# Side-chain replacements in a nanobody against GrpE

This site on GrpE, a nucleotide exchange factor from Streptomyces thermolilacinus, posed a mixed chemical problem. Its helices and strands placed nonpolar side chains beside charged groups and exposed backbone, so a binder had to cover greasy surface without leaving buried polar groups unpaired. All structures and binding effects described here came from computation rather than experiment.

Target sequence: MVAVAAALGERTRDLQRLKAEYDNYRGRVHRDRLAVREIAVANVLARLLPVLDAVAEAGRNGELTGGFLRVARQLEDELAALGLAAFGAPGEPFDPRVHEAVAYRVSDGVERPVCAEVVRPGYRVGGQLLRPADVVVTGPPAAR

Starting nanobody: EVQLVESGGGLVQAGGSLRLSCVASGIPTGISPQAWYRQPPGNERDWVATINPGETKYADSVKGRFTVSRDNAKNTLYLQMNSLEPEDTATYYCWDNIYGIWGQGTLVTVSS

The two are predicted to dock like this:
């Protein structure tokens, strides 16, 4: 009777541990499935970035007018609703996690590297980086 | 027809507050980062703040005092400036990253 009660107690703790491990596993599977969906959306949106670059270039050239402008507005509104956001502005601190330096200029007038120019905007959707911003960096001479 | 127009500048005493507006017309702004810059008299244009969908950033000199916000329905960018100091005196510009467009600027003068 005592040996049977001890074995029952041990099995009960075993089952509690297994349940905890199973619950942790189920949590990871759920998060993984959500992450796969986000990656798929990001991959589709990343294929559209050259189209957005072409629209932006047309705008800089004064060509974004009339019906083209209406289409561009609708396109950007829909992409914003999906969570797409551009980023990168001159003067912001350089952050190598989201900026890619395509050139570095030395200046005594800055204490830390800053984005002197934004050559091409970066894009993200939710927490996913689709591409970094291409920037010209201005920074101090000591570190290059 | 494509333009950014700032307004709300003026003369204010140190310690005071002012809200600047920037109205965008003729451009899509739904995904575009927009930013505020300022040019103090006789100096270069300095970055002040950037707003992206879901994220804002501020220059160290204005953190805690300035707040950037956007009303997408009105295509309007705002800069709320509190606890103003004479060093904040400048012409303030708004800017759109994707289309590379600047506003004409609005002058803010902070008197001591």
């Amino acid at each position: 009777m005592v040996a049977v009660a001890a074995a029952l107690g041990e099995r009960t703790r075993d089952l509690q541990r297994l349940k905890a491990e199973y619950d942790n596993y189920r949590g990871r599977v759920h998060r993984d499935r959500l992450a796969v969906r986000e990656i798929a959306v990001a991959n589709v949106l990343a294929r559209l970035l050259p189209v957005l670059d072409a629209v932006a270039e047309a705008g800089r050239n004064g060509e974004l007018t009339g019906g083209f402008l209406r289409v561009a507005r609708q396109l950007e509104d829909e992409l914003a609703a999906l969570g797409l956001a551009a980023f990168g502005a001159p003067g912001e601190p350089f952050d190598p996690r989201v900026h890619e330096a395509v050139a570095y200029r030395v200046s005594d007038g800055v204490e830390r590297p800053v984005c002197a120019e934004v050559v091409r905007p970066g894009y993200r959707v939710g927490g996913q980086l689709l591409r970094p911003a291409d920037v010209v960096v201005t920074g101090p001479p000591a570190a290059r | 027809e494509v333009q950014l127009v700032e307004s709300g500048g003026g003369l204010v005493q140190a310690g005071g507050s002012l809200r600047l507006s920037c109205v965008a017309s003729g451009i899509p702004t739904g995904i575009s980062p927009q930013a505020w810059y300022r040019q103090p008299p006789g100096n270069e244009r300095d970055w002040v703040a950037t707003i992206n969908p879901g994220e804002t950033k501020y220059a160290d000199s204005v953190k805690g005092r300035f707040t950037v916000s956007r009303d997408n329905a009105k295509n309007t960018l705002y800069l709320q400036m509190n606890s103003l100091e004479p060093e904040d005196t400048a012409t303030y510009y708004c800017w759109d990253n994707i289309y590379g467009i600047w506003g004409q600027g609005t002058l803010v003068t902070v008197s001591s």

Numbering runs sequentially along each chain, not by an antibody scheme, and residues are the nanobody's unless assigned to the target. Each round modified the best design so far, called the reference.

1. I98S replaced a CDR3 isoleucine that lay against target A56 and A86. The predicted binding outlook was positive, and this design became the reference. S98 gave up that packing but kept a backbone hydrogen bond to target R60, while I31 gained contact with target L52. The smaller side chain may have let CDR1 settle more closely.

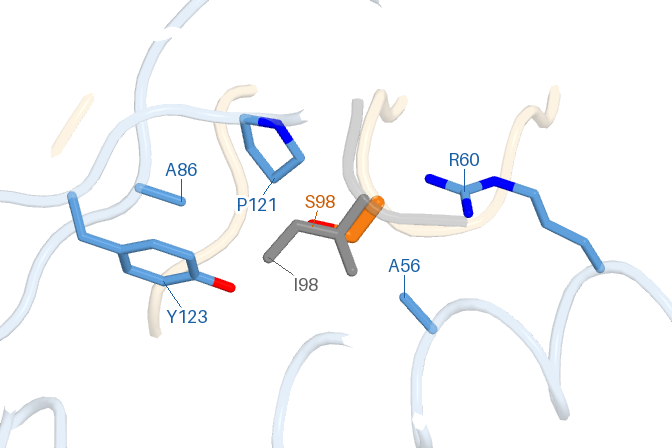
I98S near target A56, R60 and A86, with the old side chain gray, the new one orange and target residues blue. These views use one predicted model apiece and draw its polar contacts as dashes; the description keeps to bonds found in a majority of the models.

2. I31G, T50L and P53G were combined. I31 in CDR1 had nestled among target L52, E76, L79, A80 and L84; in CDR2, T50 had hydrogen-bonded to target E92 and P53 had touched target A85. The model estimated greatly diminished binding. The nanobody shifted, and none of the new residues held a contact. Lost hydrophobic burial was one plausible cause.

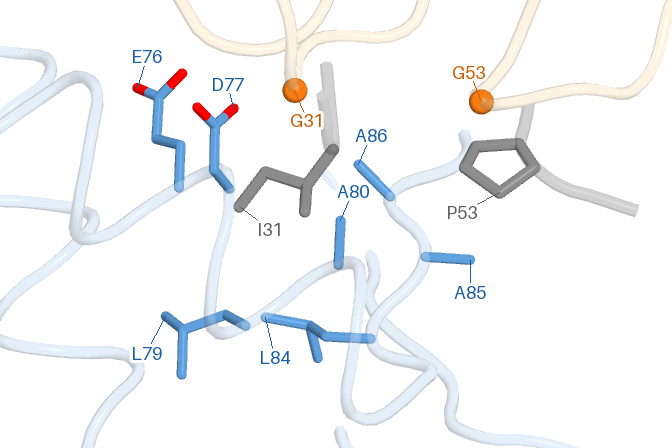
I31G and P53G with target L79, A80, L84 and A85.

3. G26E, G30D and P33F altered CDR1, where the glycines had skimmed a target helix and P33 had rested on target A86 and F87. The set was predicted to hurt binding. D30 reached target A80 and F33 spanned target A86 through A89, but I31 lost target L52 and S98 lost its hydrogen bond. The new packing apparently displaced more useful contacts.

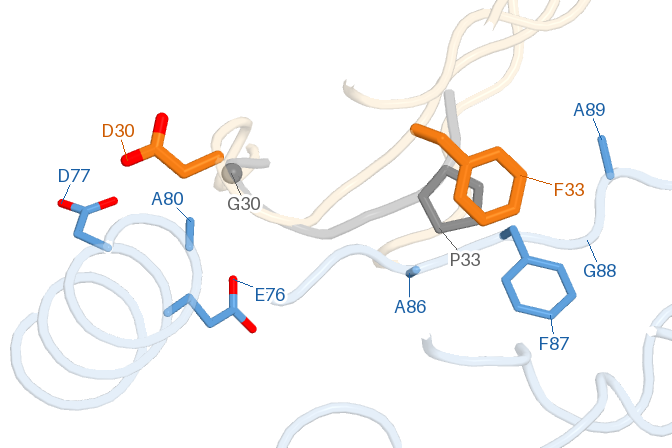
P33F and G30D with target A80 and A86 through A89.

4. G30L, K57R and S98A replaced a glycine near target A80, a CDR2 lysine paired with target E92, and the serine bonded to target R60. Modelled association was disfavored relative to the reference. L30 met target D77 and A80, but the salt bridge and backbone bond disappeared, perhaps outweighing that gain. Keeping the positive charge had not preserved the ion pair.

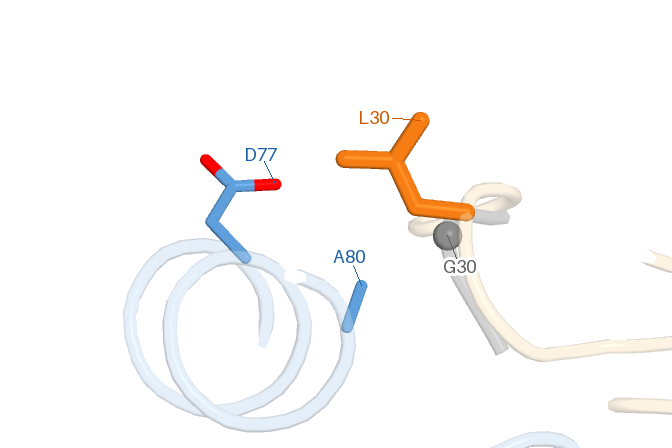
G30L with target D77 and A80.

5. P33W, T50I and E55Y changed residues that had, respectively, touched target A86 and F87, hydrogen-bonded to target E92, and formed a salt bridge with target R124. The model expected binding to fall sharply. It could not place the nanobody reliably, so no contacts were available to explain the result.

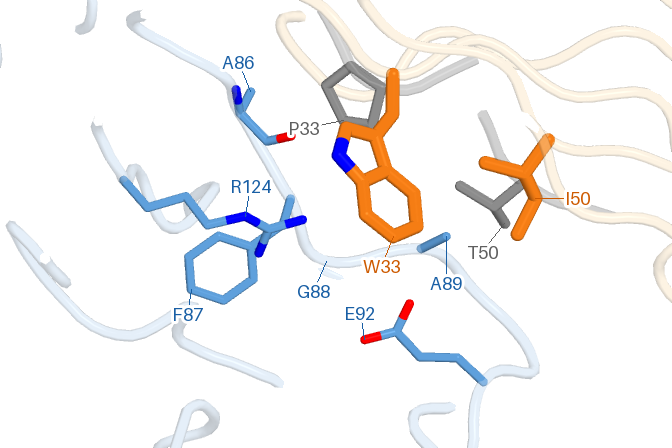
P33W and T50I with target A86, F87 and E92.

6. G100I added a branched side chain at a CDR3 position that had no stable target contact. Predicted affinity decreased greatly. I100 lay against target R60, possibly a poor match between hydrocarbon and charge, although this contact hardly explained so large a loss.

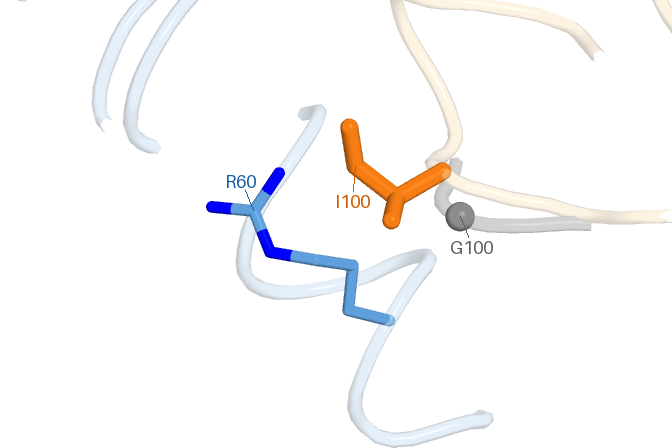
G100I with target R60.

7. I31L, P33K and N52S changed the isoleucine among the target's leucines and two residues touching target F87. The computed outlook was strongly negative. L31 retained the isoleucine's contacts, while S52 lost target F87. K33 formed a salt bridge with target E92, but T50 and K57 lost that partner, suggesting that the lysine displaced existing interactions.

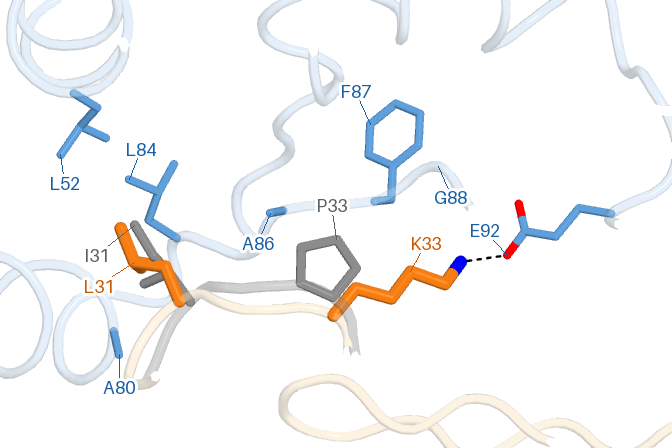
I31L and P33K with target L52, L84, F87 and E92.

8. P53Q, S98A and G100I were combined. P53 had contacted target A85 and R124, S98 had bonded to target R60, and G100 had no steady partner. The model estimated improved binding, and all three replacements entered the reference. In a shifted pose, I100 lay on target V118, R120 and P121, while Q53 and A98 made only glancing contact. Q3 and G30 gained hydrogen bonds to target G59 and E76, respectively. Since G100I alone had fared badly, its companions may have allowed it to reach this largely nonpolar strand surface.

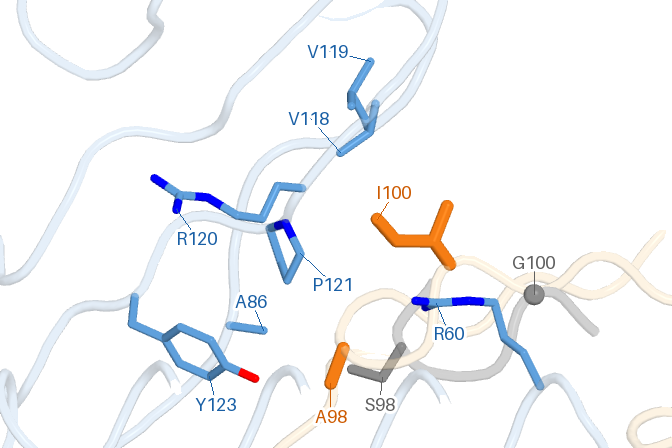
G100I and S98A with target V118, R120, P121 and Y123.

9. P28I, T29I and N97S altered both CDR1 and CDR3. P28 had sat against target A72, R73 and E76, T29 had grazed target E76, and N97 had hydrogen-bonded to the backbone of target F87 and G88. The set was predicted to hurt binding severely. Neither isoleucine held a contact, S97 touched only lightly, and the Q3 and G30 bonds vanished. Removing the rigid proline may have loosened CDR1.

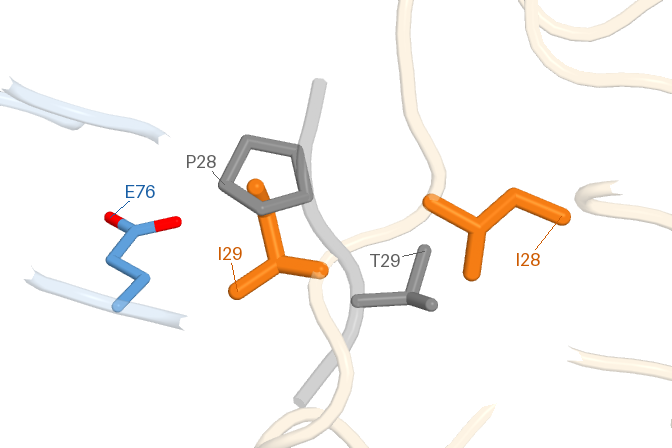
P28I and T29I near target E76, with the old binder overlaid on the new pose.

10. T29I, P33Q and I100D replaced residues that had, respectively, brushed target E76, touched target A86, and covered target V118, R120 and P121. Modelled association was strongly disfavored relative to the reference. Q33 bonded to the backbone of target G88, but D100 left the strand patch and only grazed target R60. The cost of burying a carboxylate probably contributed.

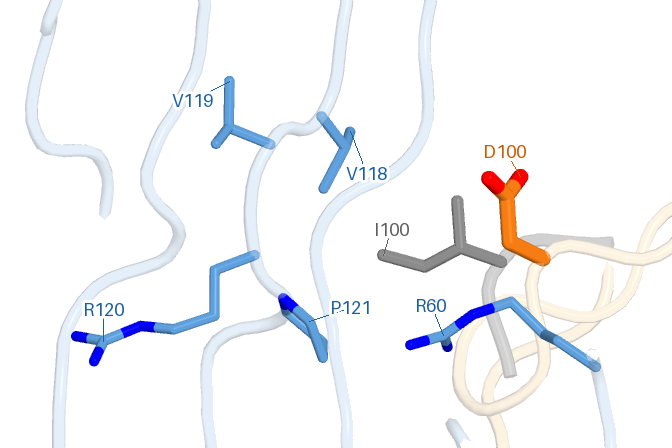
I100D with target R60, V118, R120 and P121.

11. G26D, I31R and Q53W changed a glycine near target L69, the isoleucine against target L52 and L79, and a glutamine skimming target A85. The model expected binding to fall. The pose moved and D26 reached target L69 and R73, but R31 and W53 found no lasting partners. Arginine was probably ill suited to the leucine-lined patch.

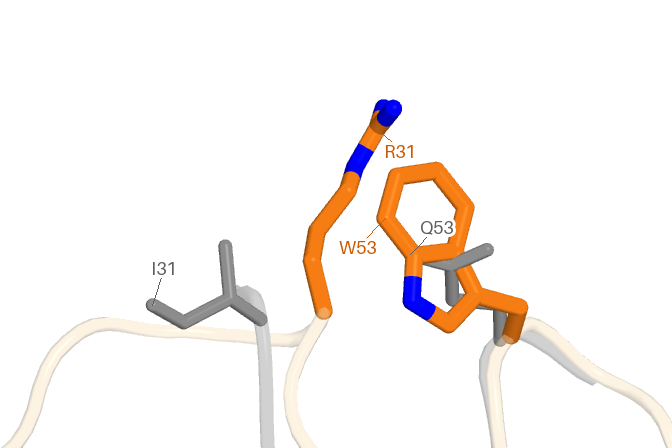
I31R and Q53W, with the old binder overlaid on the new pose.

12. G26W, I27N and I100T replaced the same glycine, an isoleucine touching target G59, and the isoleucine on the target strand. Affinity was predicted to decrease greatly. The nanobody shifted, leaving W26 and N27 just brushing target R73, and T100 just brushing target R60 and P121. The polar side chains apparently could not substitute for hydrophobic packing.

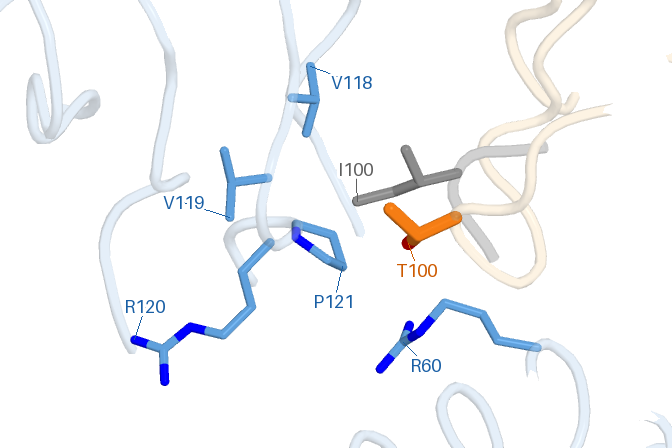
I100T with target R60, V118 and P121.

13. P28I alone replaced the proline resting on target A72, R73 and E76. The predicted outlook was negative. I28 had no stable contact, and the Q3 and G30 hydrogen bonds were lost, although V2 and I27 found new partners. Proline's ring probably supplied a shape that hydrophobicity alone could not.

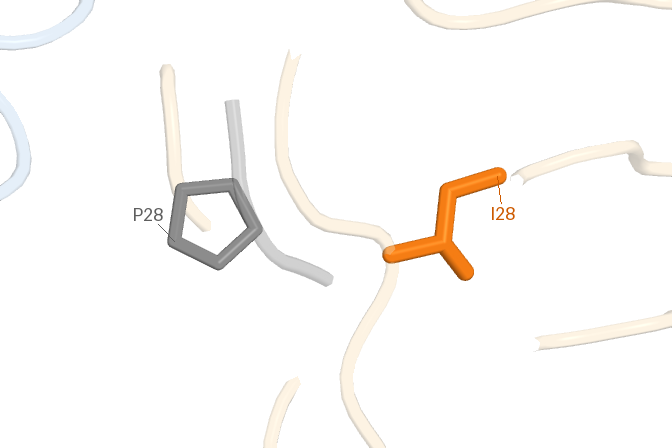
P28I, with the old binder overlaid on the new pose.

14. Q53L, A98F and I100V changed residues lightly touching target A85 and A56, respectively, and the isoleucine on the target strand. The model estimated greatly diminished binding. F98 reached target L52, V55, A56, E76 and Y123, but I31 lost target L52 and V100 lacked the contact with target R120. The aromatic ring may have competed with I31 for space.

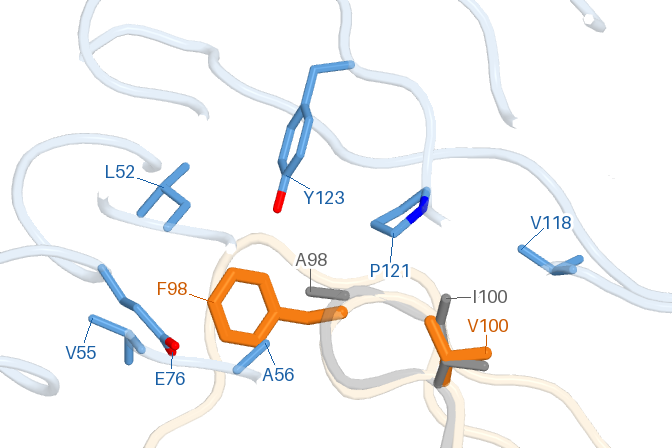
A98F and I100V with target L52, V55, V118 and Y123.

15. G30L, I31L and I101L replaced the glycine bonded to target E76, the isoleucine against target L52 and L79, and a CDR3 residue touching target R60. The set was predicted to hurt binding badly. L101 kept its contact, but the pose shifted and L30 and L31 disengaged. Because L31 had fitted in round 7, the neighboring L30 or the changed reference may have mattered.

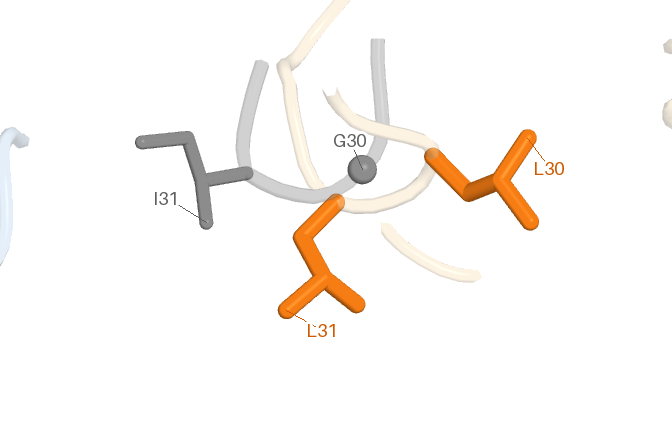
I31L and G30L, with the old binder overlaid on the new pose.

16. N52S, A98G and Y99G shortened two lightly engaged residues and a CDR3 tyrosine that had covered target V55, A56, G59 and L64 and hydrogen-bonded to target R60 and E76. Computed association was disfavored relative to the reference. In a shifted pose, S52 bonded to target A86 and R124, but neither glycine held a contact. Losing the tyrosine's ring and hydroxyl probably outweighed those gains.

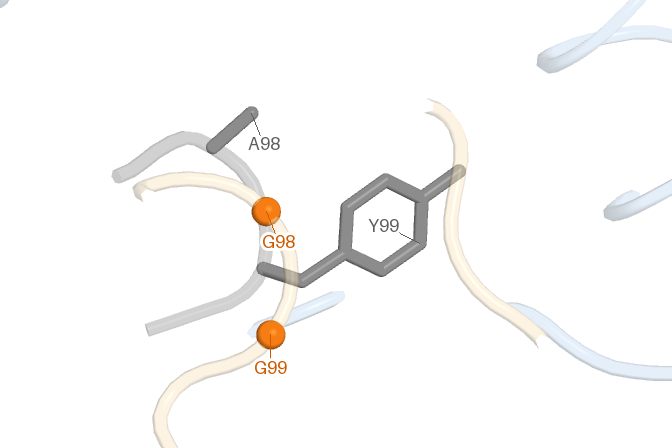
Y99G and A98G, with the old binder overlaid on the new pose.

17. G30S, N52L and N97S replaced the glycine bonded to target E76, an asparagine grazing target A85, and another bonded to the backbone of target F87 and G88. The model expected binding to rise, and this design became the reference. S30 hydrogen-bonded to the backbone of target E76 and D77 and to the latter's side chain. Binder L52 rested on target A85, and S97 kept the bond to target G88. The added bonds and packing may both have helped, but no replacement was tested alone.

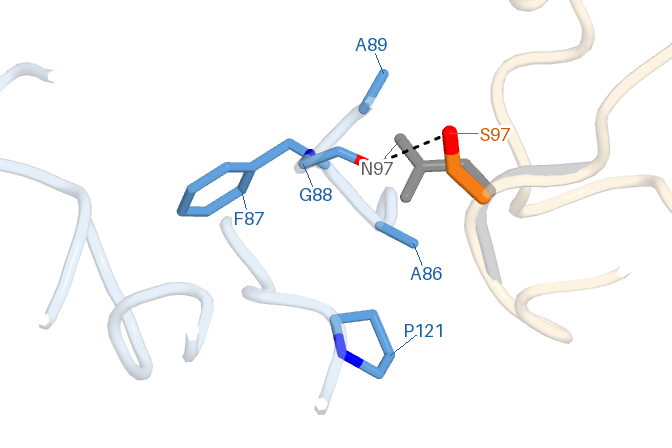
N97S with target A86, F87 and G88.

The round 17 design was the best overall, with far better predicted binding than the start. It carried G30S, N52L, P53Q, N97S, I98A and G100I.

Final sequence: EVQLVESGGGLVQAGGSLRLSCVASGIPTSISPQAWYRQPPGNERDWVATILQGETKYADSVKGRFTVSRDNAKNTLYLQMNSLEPEDTATYYCWDSAYIIWGQGTLVTVSS

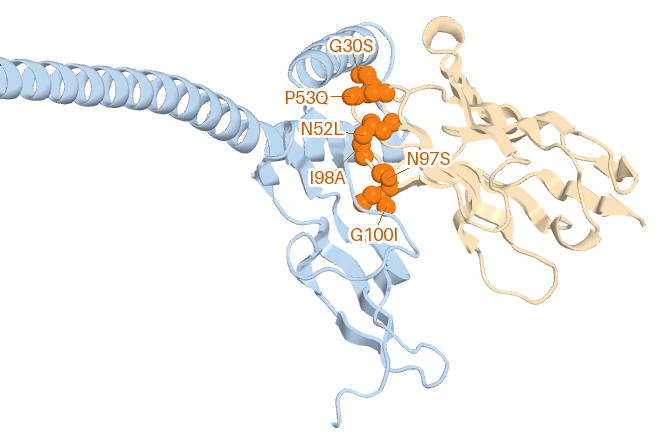
The final complex, with the target pale blue, the binder pale orange and side chains differing from the start as orange spheres.

The predictions favored an interface carried by P28 on the target helix, I31 against target L52 and L79 with a backbone bond to target A86, and Y99 combining aromatic packing with a hydrogen bond to target E76. Isoleucine at binder position 100 suited the target strand from V118 to P121, but was favored only alongside Q53 and A98. Around these anchors, the model preferred a small residue at 98 and, as a group, serines at 30 and 97 with leucine at 52. It disfavored designs that removed the anchors, put polar or charged groups at 31 or 100, or added bulk at 30, 33 or 98, even when new contacts formed.